Nanobody designs against RuvB

The target was the Holliday junction branch migration complex subunit RuvB from Lactobacillaceae.

Target sequence: MPPFTLIGATTRAGMLSQPLRDRFGIVEHMAYYNTDELATIILRSADVFGTSISEQGAYELARRSRGTPRIANRLLKRVRDFAIVNGASEITDETVDYALKLLKVDKMGLDQIDHKILHTMIDFYNGGPVGVNTIAANIGEEVETIESMYEPYLLQIGFIQRTPRGRQVAPLAYEHLHIPYPNKE

Starting nanobody, numbered sequentially along the chain: QVQLVESGGGLVQAGGSLRLSCAASGFTISNANNWWYRQAPGKEREWVAAINVLFGETWYADSVKGRFTISRDNAKNTVYLQMNSLKPEDTAVYYCNVQEIDKGGTTDDYWGQGTQVTVSA

In silico complex, binder last:
């Protein structure tokens, strides 16, 4: 059984050039789907693919798909490929959890860049406020990539907040990362 | 324009219950992340509970898990905090907070005036 490495595959729209992001990215950021809507899409796509997925598997995958049907379908295909290689007859929530852990997609759908953003803000800027230019410089990403590909989702799930002085990390992100939220006097 | 008005606070004995309400006007609560914070005398404001807009999931600080429940009624444009098994250390002014989703602006952070909760031993 050949190991296929899911770690090296890029799934980030931020890796695309500006003209390509303009053609694809606008749709991605205009509408988010809730977990029930994404699970329905995933179940329908799995049926079209001839892939067996449990209801719990579809919901687990939906929660990690950043509210985005395109990401949900892409992740479904990758989990399917993992399940085939491992001889699983059905994609369960355990299958999804294991496969997405290998893809470095956490339980809320955060990838390595999301984690770099949050940890940079927490570790070096006391959770903010900090400007997006400073964040971009610290993690080696373009400002546009952060603002278009990462920040909107982090705002939607309540992990960051915008203030007049910049971005700050919200309590939910600390809870998610298992970092004690700083109490201030 | 946008207003958040907390109510439902008061004096209650330890072990008792209260339900706080945060009524919103000029703004639709289902379009925002909804937060409850509290501030005890001489302390910094601390987070208590949240509902995120995208998934509608509820989150709680460790100090209140299992005792407090955040919910909302979209028809009444109101967020609630049901507080059970109250303890003296829950004594604080409770604030609701909303942050309007997306636009790029950072000025959509709204706070209520607060409602006092006092839990006697």
């Amino acid at each position: 059984m050949p190991p296929f490495t899911l770690i090296g595959a890029t799934t980030r729209a931020g890796m695309l050039s500006q003209p390509l992001r303009d053609r694809f990215g606008i749709v991605e950021h205009m509408a988010y789907y809730n977990t029930d809507e994404l699970a329905t899409i995933i179940l329908r796509s799995a049926d079209v693919f001839g892939t067996s997925i449990s209801e719990q598997g579809a919901y687990e995958l939906a929660r990690r798909s950043r509210g985005t049907p395109r990401i949900a379908n892409r992740l479904l295909k990758r989990v399917r490929d993992f399940a085939i290689v491992n001889g699983a007859s059905e994609i369960t929530d355990e299958t999804v959890d294991y496969a997405l852990k290998l893809l470095k997609v956490d339980k809320m759908g955060l990838d390595q860049i999301d984690h770099k953003i949050l940890h940079t803000m927490i570790d070096f800027y006391n959770g903010g406020p900090v400007g997006v230019n400073t964040i971009a410089a610290n993690i080696g990403e373009e400002v546009e990539t952060i603002e278009s590909m990462y920040e909107p989702y982090l705002l939607q799930i309540g992990f960051i907040q915008r203030t007049p002085r910049g971005r700050q990390v919200a309590p939910l992100a600390y809870e998610h990362l298992h970092i004690p939220y700083p109490n201030k006097e | 324009q946008v207003q958040l008005v907390e109510s439902g606070g008061g004096l209650v004995q330890a072990g008792g219950s209260l339900r706080l309400s945060c009524a919103a006007s000029g703004f639709t609560i289902s379009n925002a992340n909804n937060w409850w914070y509290r501030q005890a005398p001489g302390k910094e404001r601390e987070w208590v509970a949240a509902i995120n807009v995208l998934f509608g999931e509820t989150w709680y600080a460790d100090s209140v898990k299992g005792r407090f429940t955040i919910s909302r009624d979209n028809a009444k444009n109101t967020v609630y905090l049901q507080m059970n098994s109250l303890k003296p250390e829950d004594t604080a002014v409770y604030y609701c907070n909303v942050q309007e989703i997306d636009k790029g602006g950072t000025t959509d952070d709204y706070w209520g005036q607060g409602t006092q909760v006092t839990v006697s031993a």

All structures and binding effects described here were computed, and none was measured.

Design 1. Leu54Gln and Phe55Val together made the modelled interface deteriorate sharply. Both original CDR2 side chains had rested against target Tyr153 and Ile157, with Leu54 also reaching target Tyr32 and Phe55 target Met108. The variant could not be placed reliably. A polar amide and a short valine probably covered this hydrophobic patch poorly.

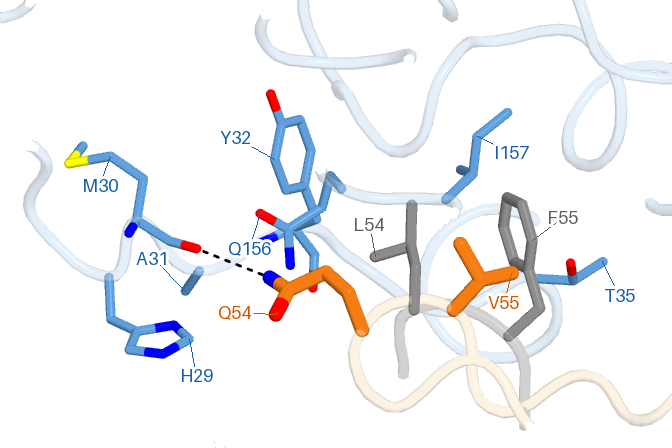
Leu54Gln and Phe55Val near target Tyr32, Gln156 and Ile157, with old side chains gray, new ones orange and target residues blue. Dashes in these pictures mark polar contacts in a single prediction; the discussion ignores those that don't recur across predictions.

Design 2. Leu54Ile with Asp102Gly ranked worse than the parent sequence, still the starting nanobody. Binder Asp102, in CDR3, had only grazed target Gln156, and no dependable pose emerged after the edits. Isoleucine's branching may have fitted less well against target Tyr32, Tyr153 and Ile157, or glycine may have loosened CDR3.

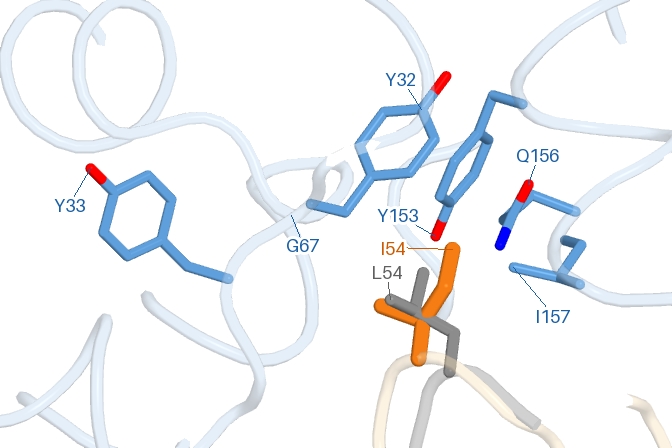
Leu54Ile beside target Tyr32, Tyr153 and Ile157.

Design 3. With Val53Glu and Gly104Ala, predicted affinity fell steeply. Binder Val53 had lain against target Gln156, while the backbone of binder Gly104 had hydrogen-bonded to target Arg162. The new binding mode was uncertain, so neither the added CDR2 charge nor the stiffer CDR3 backbone could be singled out.

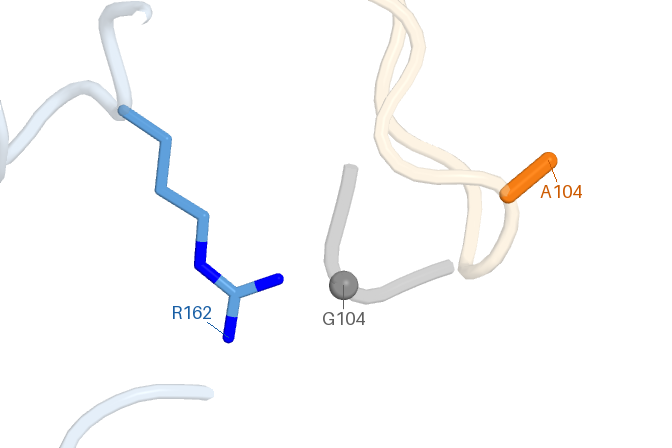
Gly104Ala near target Arg162, with the variant laid onto the earlier design's pose.

Design 4. Asp102Leu underperformed in silico and yielded no trustworthy pose. The aspartate's marginal contact with target Gln156 did not explain the loss. A hydrophobic replacement may have altered the conformation of CDR3.

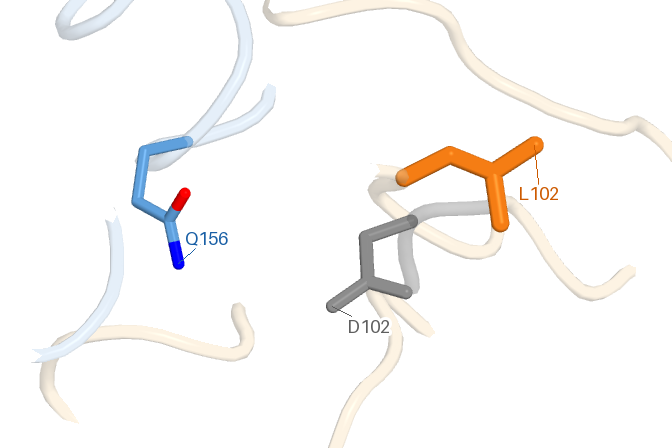
Asp102Leu next to target Gln156.

Design 5. Asn33Tyr was computed to be strongly unfavorable. This CDR1 asparagine had hydrogen-bonded to the backbone of target Leu155, and with tyrosine the complex was no longer well defined. A small amide can sit close to a main chain, where a phenol ring was probably too bulky.

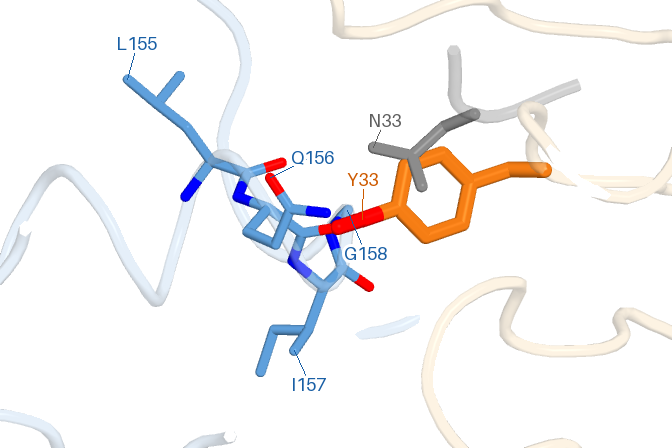
Asn33Tyr beside target Leu155, Gln156, Ile157 and Gly158.

Design 6. Val53Ile ranked worse. The valine had leaned on target Gln156, and the isoleucine variant had no reliable placement. Extra branched hydrocarbon apparently offered nothing to this polar neighbor, although the contacts gave no clear reason for the decline.

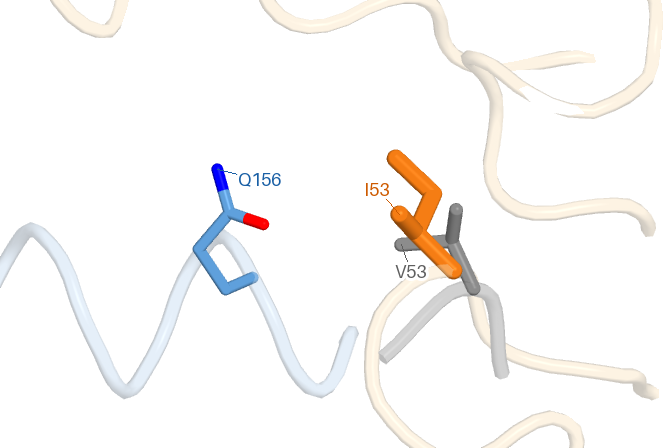
Val53Ile next to target Gln156.

Design 7. Phe55Tyr and Asp109Ser together improved the modelled interface, and the design became the parent sequence. Binder Tyr55 kept phenylalanine's contacts with target Met108, Tyr153 and Ile157 and added a hydrogen bond to Tyr153. Binder Ile101 also gained contact with target Leu155. CDR3 position 109 had no lasting target contact before or after. The new hydroxyl at position 55 was the likelier cause, though the edits were not separated.

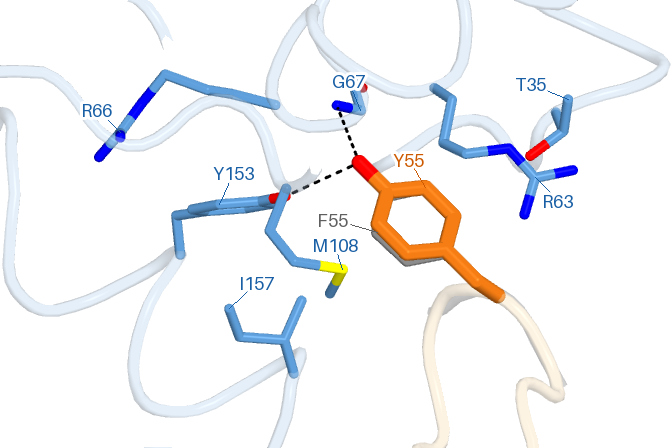
Phe55Tyr among target Arg63, Met108, Tyr153 and Ile157.

Design 8. Predicted affinity rose with Asn52Gln, which was carried into the parent sequence. Asparagine at this CDR2 position had simply lain against target Ile157. Glutamine kept that contact and hydrogen-bonded to the same residue's backbone, presumably because the extra methylene brought its amide within reach. Binder Tyr37 met target Pro171, while binder Ile101 left target Leu155 and binder Asn33 exchanged its bond to the Leu155 backbone for one to the backbone of target Gln156.

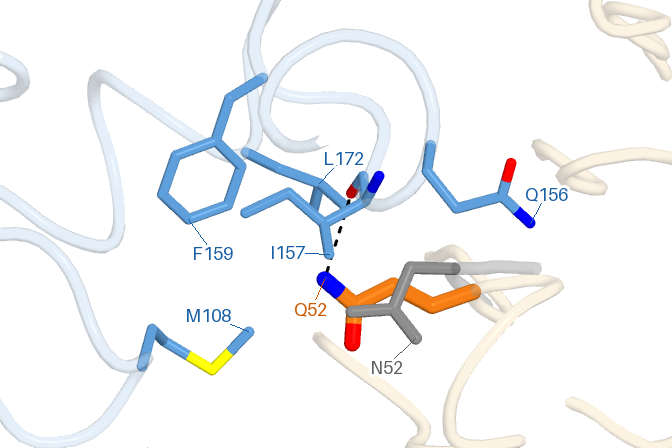
Asn52Gln near target Ile157, Phe159 and Leu172.

Design 9. Lys103Phe underperformed the parent sequence in silico. The CDR3 lysine had made no persistent contact, whereas phenylalanine settled against target His29, and binder Tyr55 gained a hydrogen bond to the backbone of target Arg63. However, binder Tyr37, Trp47 and Thr107 lost their contacts with target Pro171, Glu175 and Gln161, respectively. The new interactions seemed to cost more than they returned.

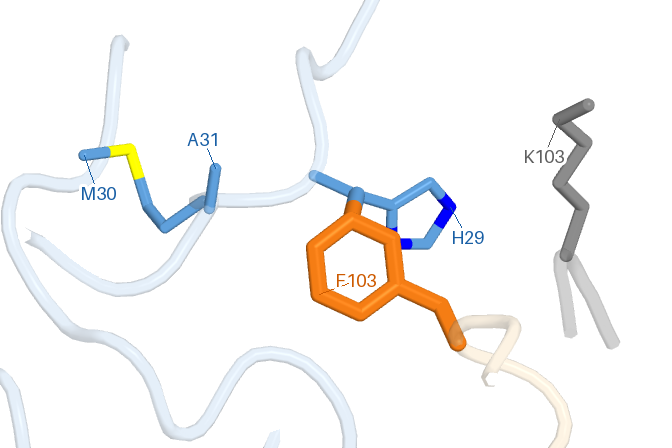
Lys103Phe near target His29, Met30 and Ala31, with the old binder laid onto the new pose.

Design 10. Gly105Glu with Thr106Ser was computed to be unfavorable. Both CDR3 residues had brushed target Arg162. Glu105 did no more than that, forming no salt bridge despite its complementary charge, and Ser106 had no consistent contact. Binder Trp47 also lost touch with target Glu175, so the edits gave up a little and added nothing evident.

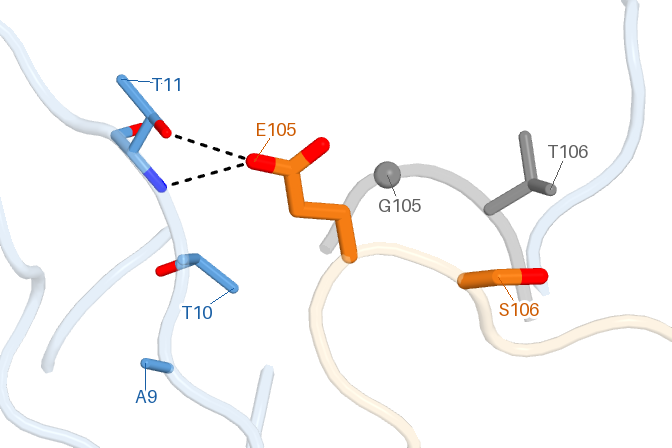
Gly105Glu and Thr106Ser near target Ala9, Thr10 and Thr11, with the old binder laid onto the new pose.

Design 11. Asn33Asp and Gly104Ser ranked far worse, and the binding mode became uncertain. In the parent sequence, binder Asn33 hydrogen-bonded to the backbone of target Gln156, while binder Gly104 no longer held a regular contact. Aspartate cannot donate a hydrogen bond to a backbone carbonyl as asparagine can, which made position 33 the more plausible cause.

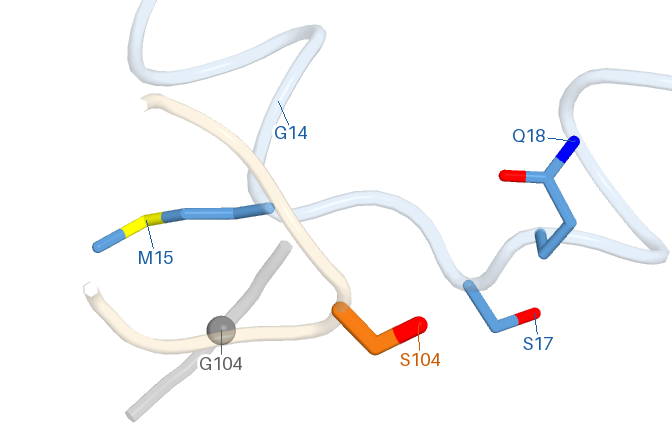
Gly104Ser near target Gly14, Met15, Ser17 and Gln18, with the variant laid onto the earlier design's pose.

Design 12. After Tyr55Phe and Gly105Arg, the modelled interface deteriorated. Binder Phe55 contacted target Met108 and Ile157 but lost both the packing and the hydrogen bond with target Tyr153. Binder Arg105 lacked even glycine's light contact with target Arg162. Binder Thr106 reached target Leu155, but binder Trp47, Trp59 and Thr107 parted from target Glu175, Phe159 and Gln161, respectively. The result fitted a useful role for the tyrosine hydroxyl, although the arginine could also have contributed.

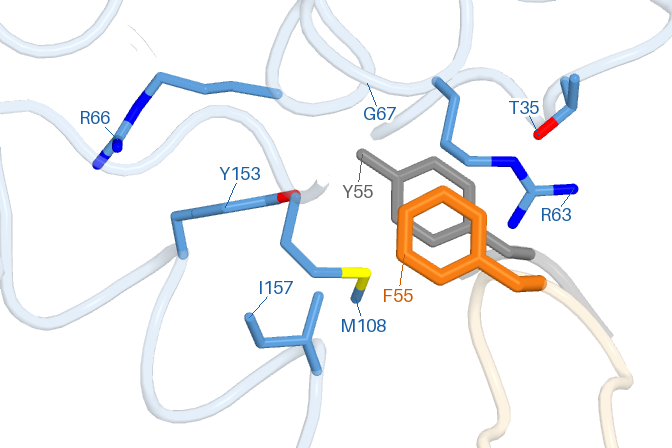
Tyr55Phe among target Met108, Tyr153 and Ile157.

Design 13. Asn33Lys with Gln52Glu lowered predicted affinity greatly and left no credible pose. The replaced amides had hydrogen-bonded to the backbone of target Gln156 and Ile157, respectively. Charged groups are costly to bury against a main chain, and lysine's length or glutamate's lack of a donor could have added to the penalty.

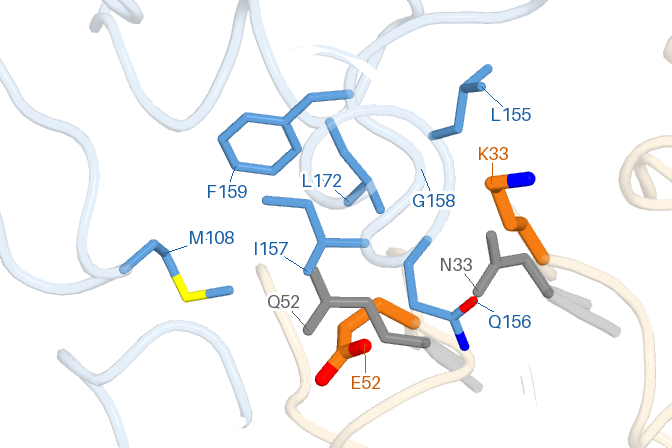
Asn33Lys and Gln52Glu near target Leu155, Gln156, Ile157 and Gly158.

Design 14. Leu54Met and Tyr55Lys underperformed by a wide margin in silico. Binder Leu54 had fitted against target Tyr32, Tyr153 and Gln156, while binder Tyr55 had contacted target Met108 and hydrogen-bonded to target Tyr153. The variant could not be positioned with certainty. Flexible chains, one of them charged, probably matched this patch less well than leucine and an aromatic ring.

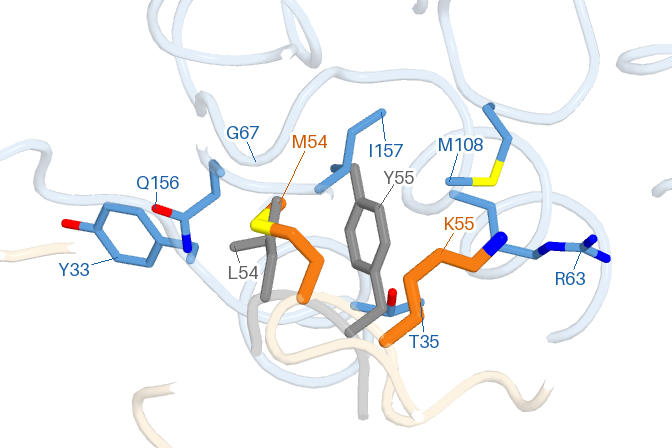
Leu54Met and Tyr55Lys near target Arg63, Met108, Gln156 and Ile157.

Design 15. The CDR2 pair Ala50Leu and Trp59Met was computed to be highly unfavorable. Binder Leu50 contacted target Leu172, as alanine had. Tryptophan had spanned target Met108, Phe159, Leu172, Glu175 and His176, whereas methionine reached only Pro171, Leu172 and Glu175. The pose shifted: binder Trp35 and Trp47 left target Leu172, and binder Tyr37 left target Pro171. Binder Trp35 and Tyr37 engaged target Gln161 instead, and binder Asn33 bonded to the target's Leu155 backbone. Loss of the broad indole, crowding by leucine, or both may have unseated the nanobody.

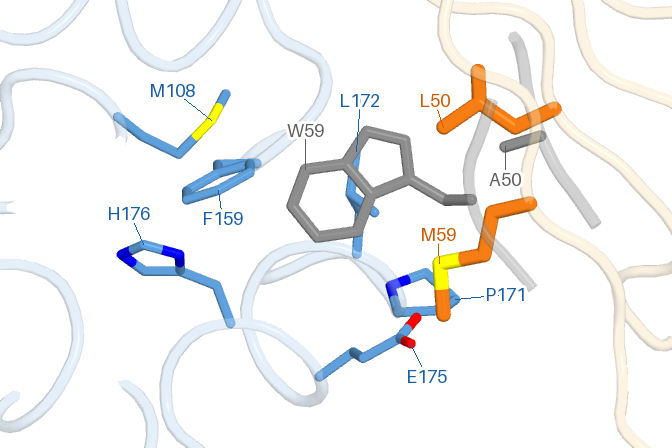
Trp59Met and Ala50Leu near target Met108, Phe159, Leu172, Glu175 and His176.

Design 16. Val53Lys with Gly104Ser ranked better and became the parent sequence. Binder Lys53 only skimmed target Gln156, where valine had sat closely, and the backbone of binder Ser104 hydrogen-bonded to target Arg162. Binder Ile101 regained target Leu155, although it and binder Leu54 lost target Gln156, and binder Tyr37 lost target Pro171. Serine may have steadied CDR3, and lysine may have suited a more exposed position, but neither was tested alone. The presence of Ser104 here pointed further to Asn33Asp as the problem in design 11.

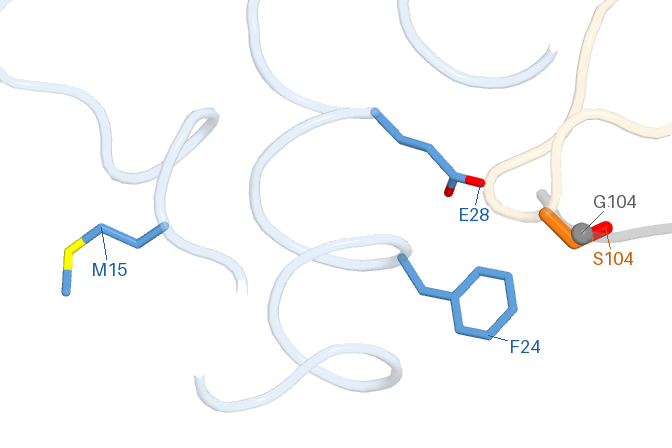
Gly104Ser near target Met15, Phe24 and Glu28.

Design 17. Predicted affinity fell with Thr107Val. This CDR3 threonine had lain against target Gln161 and hydrogen-bonded to the backbone of target Arg162 through both its main chain and its side chain. Valine kept only a faint contact with target Leu155. Because the two side chains are nearly the same shape, the hydroxyl appeared to hold this stretch of the loop in place.

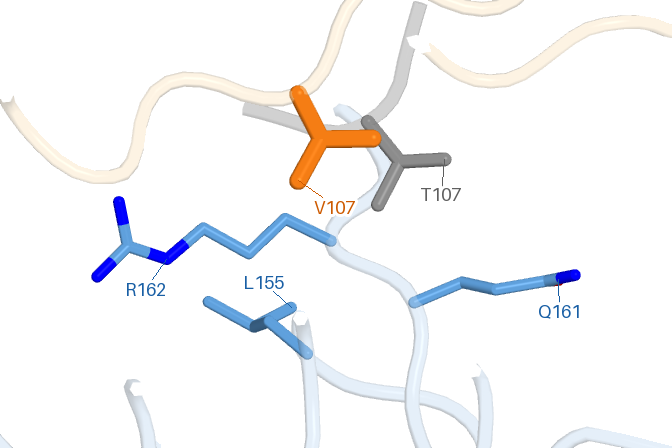
Thr107Val near target Leu155, Gln161 and Arg162.

Design 18. Asn33Asp and Ile101Val caused a large deterioration in the modelled interface. Binder Asp33 lost the hydrogen bond to the backbone of target Gln156 and merely grazed target Ile157, Gly158 and Leu172. The shorter binder Val101 scarcely reached target Leu155. Binder Leu54 regained target Gln156, but binder Ala50 lost target Leu172. Aspartate at position 33 again accompanied a steep decline, though valine may have shared the cause.

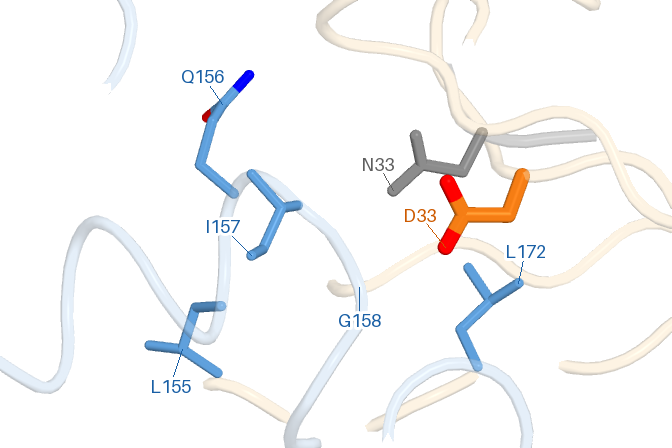
Asn33Asp beside target Gln156, Ile157, Gly158 and Leu172.

The best sequence overall was design 16, carrying Asn52Gln, Val53Lys, Phe55Tyr, Gly104Ser and Asp109Ser. It ranked far better than the starting nanobody, and its interface was predicted with confidence.

Final sequence: QVQLVESGGGLVQAGGSLRLSCAASGFTISNANNWWYRQAPGKEREWVAAIQKLYGETWYADSVKGRFTISRDNAKNTVYLQMNSLKPEDTAVYYCNVQEIDKSGTTDSYWGQGTQVTVSA

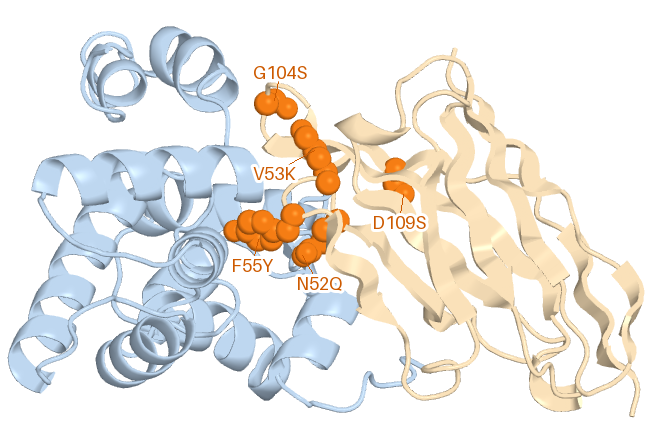
The final complex, with the target pale blue, the binder pale orange and side chains that differ from the start as orange spheres.

Against this target, the predictions favored hydrophobic coverage combined with neutral hydrogen-bonding groups. Binder Leu54 and Tyr55 covered target Tyr32, Met108 and Tyr153, with the binder's tyrosine also bonding to Tyr153. Binder Trp35, Trp47, Ala50 and Trp59 gathered around target Leu172, where large aromatics beside a small residue at position 50 appeared to fit. The target backbone at Gln156 and Ile157 suited amides at binder positions 33 and 52, with the longer glutamine at 52. In CDR3, binder Ile101 met target Leu155, Gln99 bonded to target Gln161, and Ser104 and Thr107 held target Arg162. Binder Lys65 paired with target Glu175 throughout the starting and final models, but was never varied.

The predictions argued against charge or bulk at binder position 33, removal of the hydroxyl at 107, isoleucine at 53, and hydrophobic replacements at 102 or 103. Less certainly, because the edits came in pairs, they also disfavored charge at 52, replacing Leu54, and giving up the rings at 55 or 59.